User: The target is a bacterial transcriptional repressor.

Target sequence: MRKSRILKSIKDRGLKITPQRQLIAEVLEGNKEHPSAEDVYKKVIEIAPTVSIATVYKTLNSLADLGIIQRLDVGDSKAHFDPDTKSHSHFVCIKCRKIFDVYEELSIPEIDNGFKVLKGQAIYHGLCKDCENSQ

Starting binder: RRRRRLFISRVLEVDDDEFVVLFVSPDGGRWLSFEVELKDGVLEIKSYNADDDEDYDAEDYREDIEEFFRRLQ

Backbone model:
Amino acid sequence: MRKSRILKSIKDRGLKITPQRQLIAEVLEGNKEHPSAEDVYKKVIEIAPTVSIATVYKTLNSLADLGIIQRLDVGDSKAHFDPDTKSHSHFVCIKCRKIFDVYEELSIPEIDNGFKVLKGQAIYHGLCKDCENSQ
Amino acid sequence: RRRRRLFISRVLEVDDDEFVVLFVSPDGGRWLSFEVELKDGVLEIKSYNADDDEDYDAEDYREDIEEFFRRLQ
């Protein structure tokens, strides 16, 4: 039986585990493909065909606003979602548009003007191994 | 007038001994999730949430949930 960190986060915040939250949590749990709302919707309608894409958008954005999942803007005019909220970076392939996790630590610059840095993240753009090799 | 019965579609573990059970109508048009705790073989239905404003009786679903967990043993 699968364990859901997303549902536990919802529960720990005292929020209701509604059917749409349960379905979306299942699609996202452990998902490393950084799906768009449309990608999530396609999976959810396999179980609940009458759910609207508007409901999926609203639920995803709500979970992201609460910090339960991460919303990514990678320049393709679509929001992408990452269930891993730990600080890390991303790589975007400009050819296939796949998004990859990057766990290499960033060098945090010294900001010598009284700022306190809490985290740093990068979004790298380039060609993934498959697209570089397909030339 | 009789509403179609919902069936268990998915079960997820939320915490130790705590689960969410999703019921879905055969056409996928209605769905209902239960928060449950199963401790020492005893099922507690803590709450439910539906996709609609219909009033559901959690006890109508207890036997289905208990049978699901019994079959896992």

Model: Every structure and outcome here is a computed prediction, untested by experiment.

User: The first candidate is Val20Ala, in the binder's second strand. The valine touches the target's Leu7, Ile17 and Gln22, and its backbone hydrogen-bonds to Gln22. Is the swap likely to harm binding?

Model: No, predicted binding improves greatly, and this becomes the incumbent. Alanine keeps only the hydrogen bond. The binder's Leu12 gains contacts with the target's Arg2, Ser4 and Ala25, while the binder's Asp16 loses its salt bridge to target Lys3. The smaller side chain may let the sheet settle more comfortably against the target.

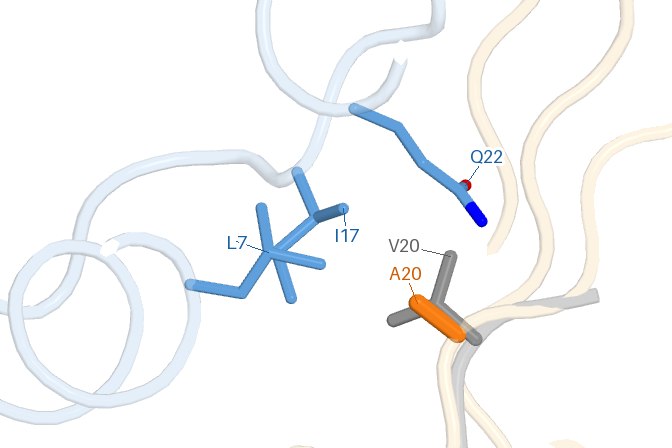
Val20Ala near the target's Leu7, Ile17 and Gln22, with the old side chain gray, the new one orange and target residues blue. Only one of the repeated predictions is pictured each time, with dashes for its possible hydrogen bonds; the text goes by what most predictions agree on, which may be fewer bonds.

User: Glu37, in the binder's third strand, has no steady contact with the target. Is Glu37Arg bad news for binding?

Model: No, the prediction is neutral, so the incumbent stays. Arginine finds no steady partner either, which probably explains why reversing the charge matters so little.

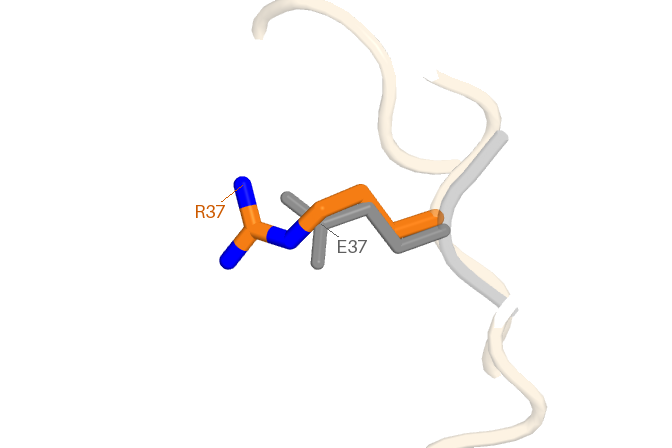
Glu37Arg, with no target residue close enough to be drawn.

User: The binder's Asp15, in the first strand, forms salt bridges with the target's Lys8 and Lys11 but lies near its Asp12. True or false: Asp15Arg changes binding very little.

Model: False; predicted binding deteriorates, and the swap is dropped. Arginine still touches Lys8 and pairs with Asp12, but both lysine bridges go. Target Lys11 also trades its bridge with the binder's Glu18 for one with Glu35. A positive charge beside these lysines plausibly costs more than the new pairing returns.

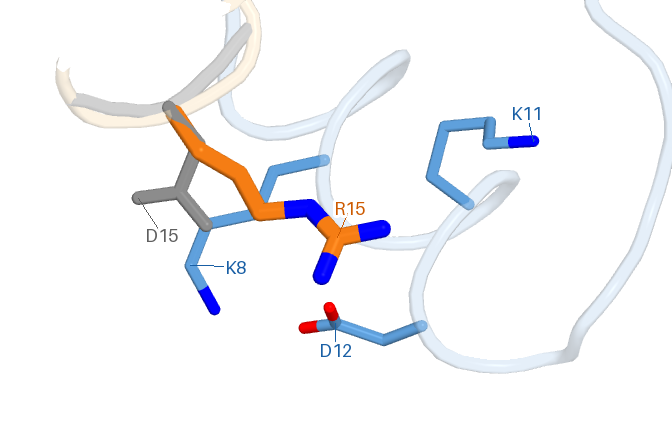
Asp15Arg beside the target's Lys8, Lys11 and Asp12.

User: Gly29, in a binder loop, only grazes the target's Thr50. Tell me whether Gly29Ala affects binding.

Model: It doesn't appear to in the prediction, and the incumbent stands. Alanine grazes Thr50 too. Elsewhere, the binder's Trp31 picks up target Gln20 and its Phe69 picks up target Met1. The loop seems to have room for a methyl group but little use for one.

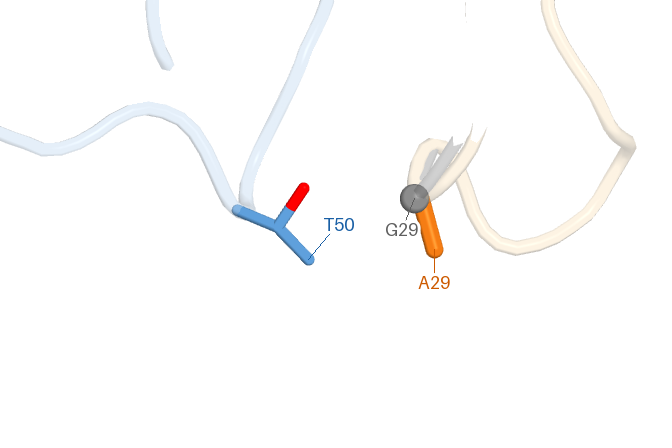
Gly29Ala next to the target's Thr50.

User: The binder's Val24, in the second strand, just reaches the target's Ile47. Its Trp31, in the third, rests against target Pro19, Ala48, Thr50 and Val51. Does binding get worse or better with Val24Met/Trp31Met?

Model: Better, according to the prediction, and the new incumbent carries both swaps along with Ala20. Met24 lies against the target's Ile47 and Ala48, and Met31 against its Pro19 and Leu23. The binder's Asp51 also reaches that proline. Flexible methionines may fit this hydrophobic patch better than a short valine and a rigid ring, though neither swap can be credited alone.

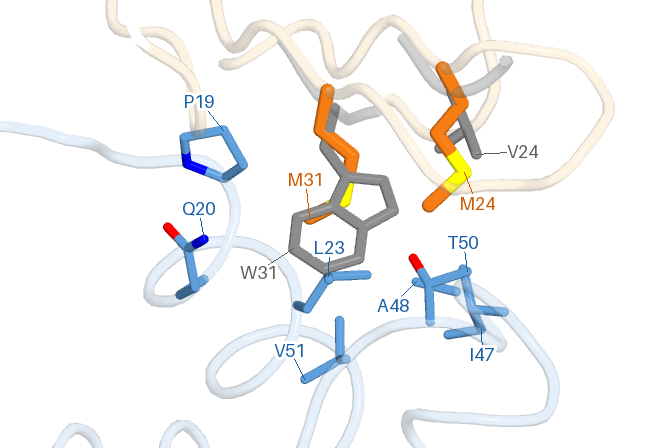
Val24Met/Trp31Met among target residues including Pro19, Leu23, Ile47 and Ala48.

User: In this incumbent, the binder's Gly29 still only skims target Thr50. Is Gly29Ala likely to be harmful here?

Model: No, it is predicted to be neutral again and is left out. Alanine makes the same glancing contact, so the nearby methionines apparently give it no new role.

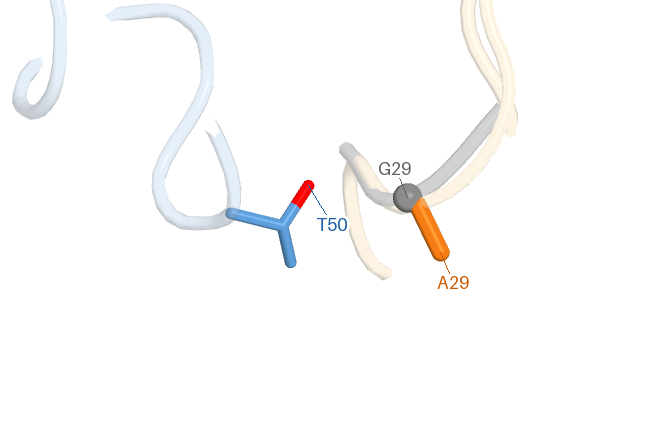
Gly29Ala and the target's Thr50.

User: Now take Gly29Ala/Asn49Glu. Besides that glycine by Thr50, it replaces Asn49 in the binder's fourth strand, which touches the target's Lys16, Ile17 and Thr18 and hydrogen-bonds to the Ile17 backbone. Is that bad news?

Model: No, modelled binding is about the same, and the incumbent holds. Ala29 stays marginal. Glu49 touches the same target residues but loses the hydrogen bond, as expected of a side chain with no donor. That bond seems dispensable.

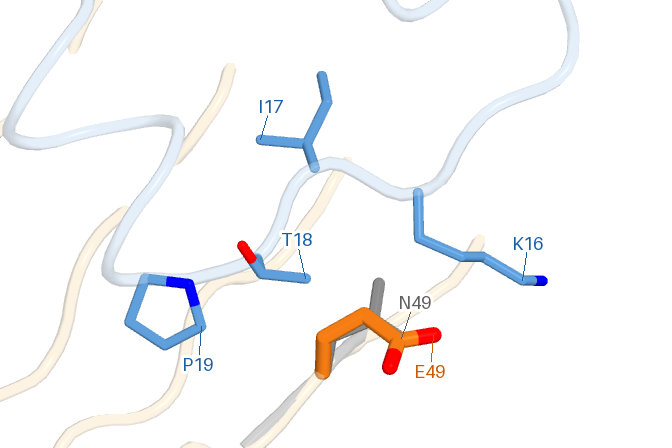
Asn49Glu beside the target's Lys16, Ile17, Thr18 and Pro19.

User: Leu72, in the binder's helix, brushes the target's Met1. True or false: compared with the incumbent, Leu72Ala changes binding very little.

Model: True, as predicted, so the leucine stays. Alanine has no steady target contact, suggesting that the leucine's light touch contributes little.

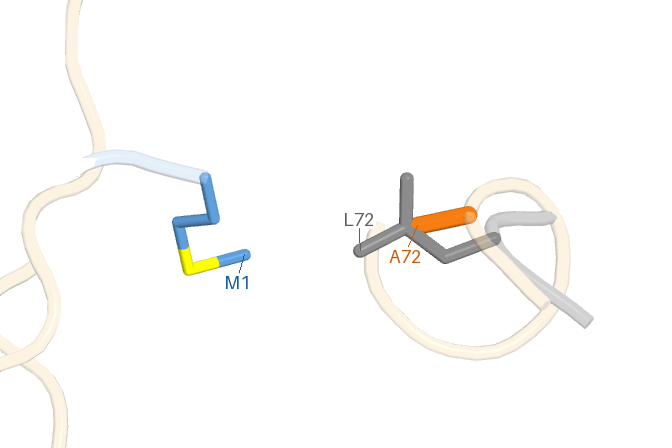
Leu72Ala near the target's Met1.

User: The binder's loop residue Asp27 makes faint contact with the target's Pro49 and Thr50. Tell me whether Asp27Ala affects binding.

Model: It isn't predicted to, and the incumbent remains. Alanine has no lasting contact with the target, and the binder's Asp51 slips off target Pro19. The aspartate has no salt bridge to the target to lose, which may be why its charge is expendable.

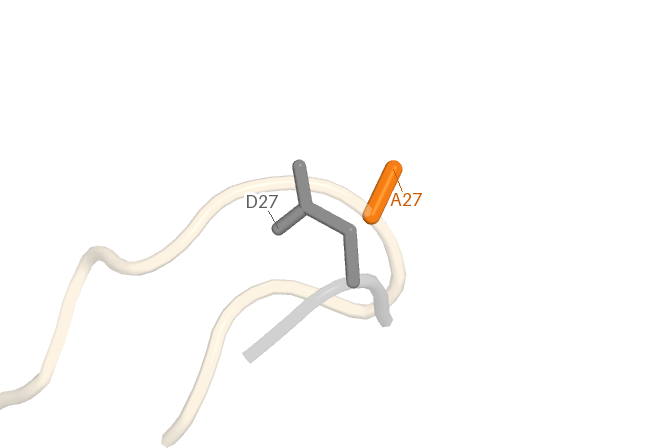
Asp27Ala, with no target residue near enough to show.

User: What about Asp15Glu/Asn49Glu? The binder's Asp15 bridges to target Lys8 and Lys11, and its Asn49 sits along target Lys16 to Thr18. Worse or better?

Model: Most likely neither, by the prediction, and neither swap is kept. Glu15 preserves both bridges and remains close to the target's Asp12. Glu49 again loses the hydrogen bond to Ile17, this time forming a salt bridge with Lys16. Exposed charge pairs often add little, since water competes for both partners.

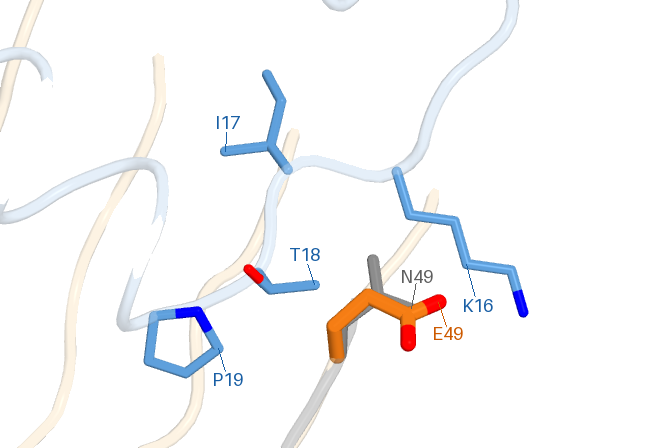
Asn49Glu with the target's Lys16, Ile17, Thr18 and Pro19.

User: The binder's Glu13, in the first strand, touches target Lys3 and makes backbone-to-backbone hydrogen bonds with Arg2 and Ser4. Its Ser33, in the third strand, touches target Pro19 and hydrogen-bonds to Gln22. Is Glu13Asn/Ser33Ala likely to be harmful?

Model: No, the computed effect is neutral, leaving the incumbent in place. Asn13 keeps those contacts and adds the target's Met1, consistent with a pairing that relies on the main chain. Ala33 gives up the hydrogen bond but fits against target Thr18 and Pro19, so the hydroxyl looks optional.

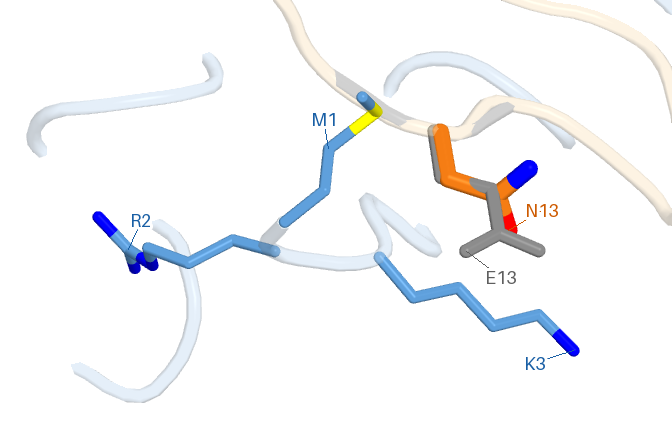
Glu13Asn alongside the target's Met1, Arg2 and Lys3.

User: Asp15Gln/Ser33Tyr replaces the binder's aspartate at target Lys8 and Lys11, and its serine at target Pro19 and Gln22. Is it bad news?

Model: Yes, predicted binding suffers badly, and the pair is rejected. Gln15 touches Lys8 without salt bridges, while Tyr33 presses against Ile17, Pro19 and Gln22. The backbone hydrogen bonds from binder Ala20 to target Gln22 and from binder Gly28 to target Thr50 both vanish. The bulky ring may wedge the surfaces apart, but this candidate cannot separate that from the lost charge.

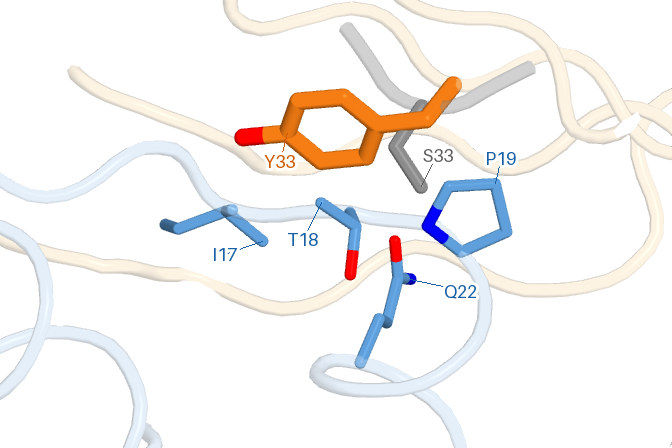
Ser33Tyr against the target's Ile17, Thr18, Pro19 and Gln22.

User: The binder's Val14, in the first strand, sits against the target's helical Leu7, Lys8 and Lys11. Its Val21, in the second, hardly meets target Gln22. True or false: Val14Tyr/Val21Asn changes binding very little.

Model: False; modelled binding deteriorates sharply, and the incumbent stays. Tyr14 keeps the valine's contacts and adds target Ile17, while Asn21 remains peripheral. However, the target's Arg2 loses its contact with binder Leu12 and its backbone bond with binder Glu13. Tyrosine may displace the first strand, or asparagine, a poor strand former, may unsettle the sheet. Either or both could be responsible.

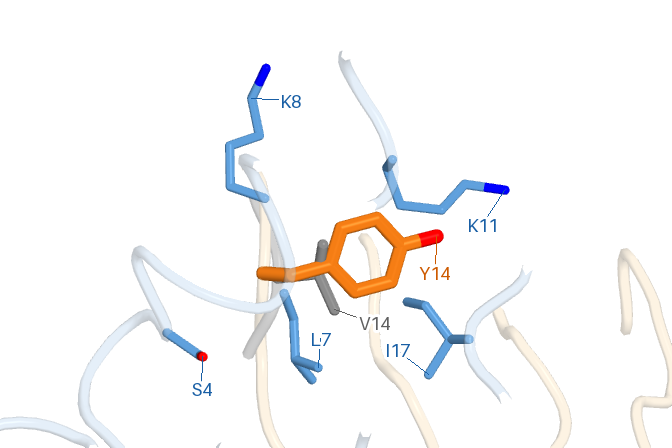
Val14Tyr among the target's Ser4, Leu7, Lys8, Lys11 and Ile17.

User: Glu18, in the binder's second strand, forms a salt bridge with the target's Lys11. Tell me whether Glu18Arg affects binding.

Model: It doesn't appear to in the model, and it isn't adopted. The bridge disappears, arginine puts a like charge near Lys11, and the binder's Glu35 loses touch with target Ile17. The contacts don't explain why this is tolerated.

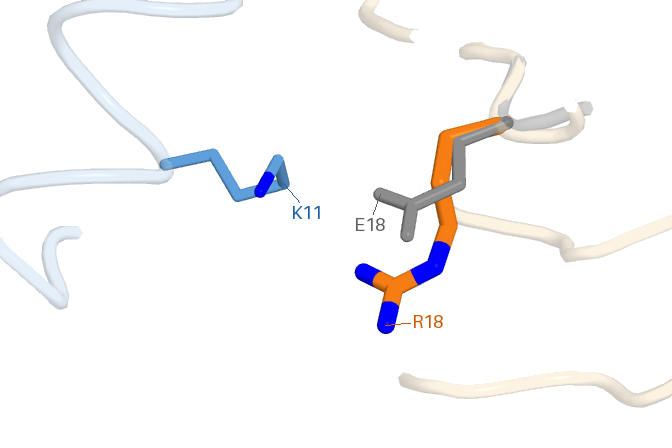
Glu18Arg near the target's Lys11.

User: Does binding get worse or better with Asn49Ser, given the binder asparagine's contacts with target Lys16, Ile17 and Thr18?

Model: Neither is predicted, so Asn49 stays. Serine reaches only Thr18, and the binder's Ser33 now hydrogen-bonds to the Ile17 backbone in the asparagine's place. That might compensate, although the glutamate candidates already suggest the bond is unnecessary.

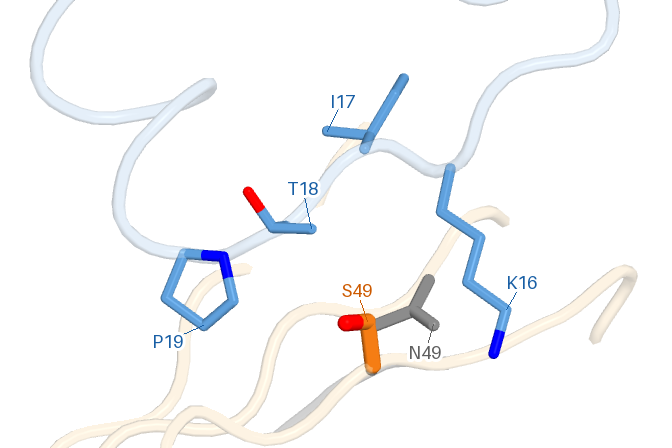
Asn49Ser by the target's Lys16, Ile17, Thr18 and Pro19.

User: Is Asp15Ser likely to be harmful, replacing the binder residue that bridges to target Lys8 and Lys11?

Model: No, the expected effect is neutral, and the incumbent is unchanged. Serine touches Lys8 and loses both bridges, but also removes the like charge near target Asp12. This suggests that arginine's problem here is its positive charge or bulk. It also makes tyrosine the likelier culprit in Asp15Gln/Ser33Tyr, though glutamine is never tried alone.

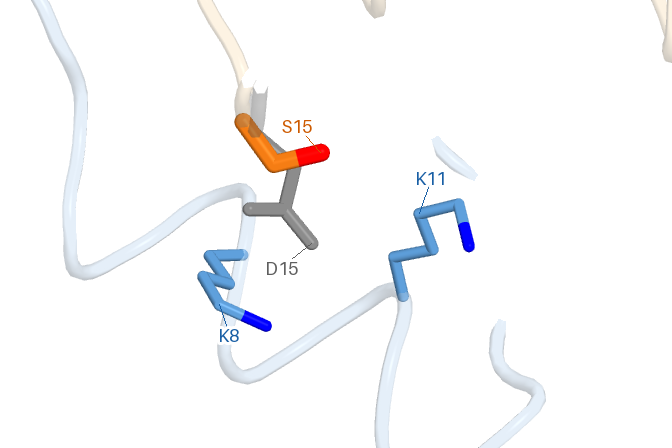
Asp15Ser beside the target's Lys8 and Lys11.

User: Consider Glu18Asp/Asp27His. The binder's Glu18 pairs with target Lys11, and its Asp27 skims target Pro49 and Thr50. Is that bad news?

Model: No, predicted binding hardly moves, and neither swap is carried forward. The shorter Asp18 still bridges to Lys11, and His27 skims the same loop as the aspartate. Both positions seem permissive, in line with the earlier swaps there.

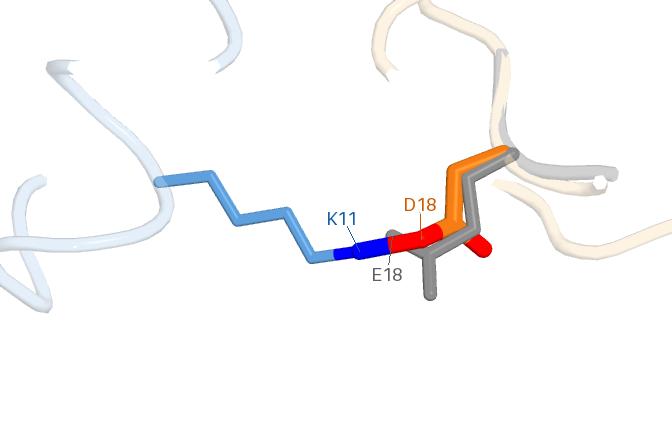
Glu18Asp next to the target's Lys11.

User: Which design comes out best?

Model: The incumbent with Val20Ala/Val24Met/Trp31Met. It is predicted to bind far better than the starting design, and its interface is modelled with confidence.

Final binder: RRRRRLFISRVLEVDDDEFAVLFMSPDGGRMLSFEVELKDGVLEIKSYNADDDEDYDAEDYREDIEEFFRRLQ

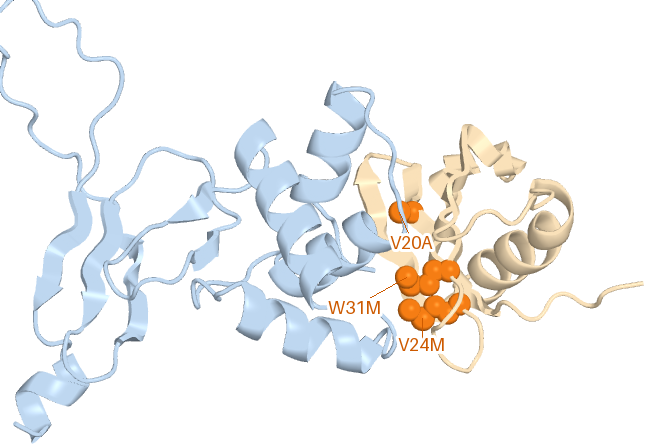
The whole final complex, with the target pale blue, the binder pale orange and the side chains that differ from the start as orange spheres.

User: So what does this target want from a binder?

Model: The predictions favor a sheet that fits closely against it. The binder's first strand pairs with the target's Arg2 and Ser4 through the backbone at position 13. Hydrophobic Leu12 and Val14 cover target Leu7, and Arg10 bridges to target Glu26. The binder's Val11, Phe19, Phe68 and Phe69 gather around target Met1. Of these residues, only those at 13 and 14 are varied, so the others' importance is inferred from contacts.

The clearest preference is for a small side chain at binder position 20, where alanine keeps the backbone bond to target Gln22. Methionines at 24 and 31 are favored as a pair, joining the binder's Leu22 over the hydrophobic patch of target Pro19, Leu23, Ile47 and Ala48. Serine or alanine suits position 33, and an acid or serine suits 15. Positions 18, 27, 29, 37, 49 and 72 tolerate the swaps tried without predicted gain.

The predictions argue against arginine at 15, beside the target's lysines, and against the Asp15Gln/Ser33Tyr and Val14Tyr/Val21Asn combinations. Both pairs put a large ring where a compact residue already fits, and both lose backbone hydrogen bonds to the target, so preserving that close fit looks more useful than adding bulk or salt bridges.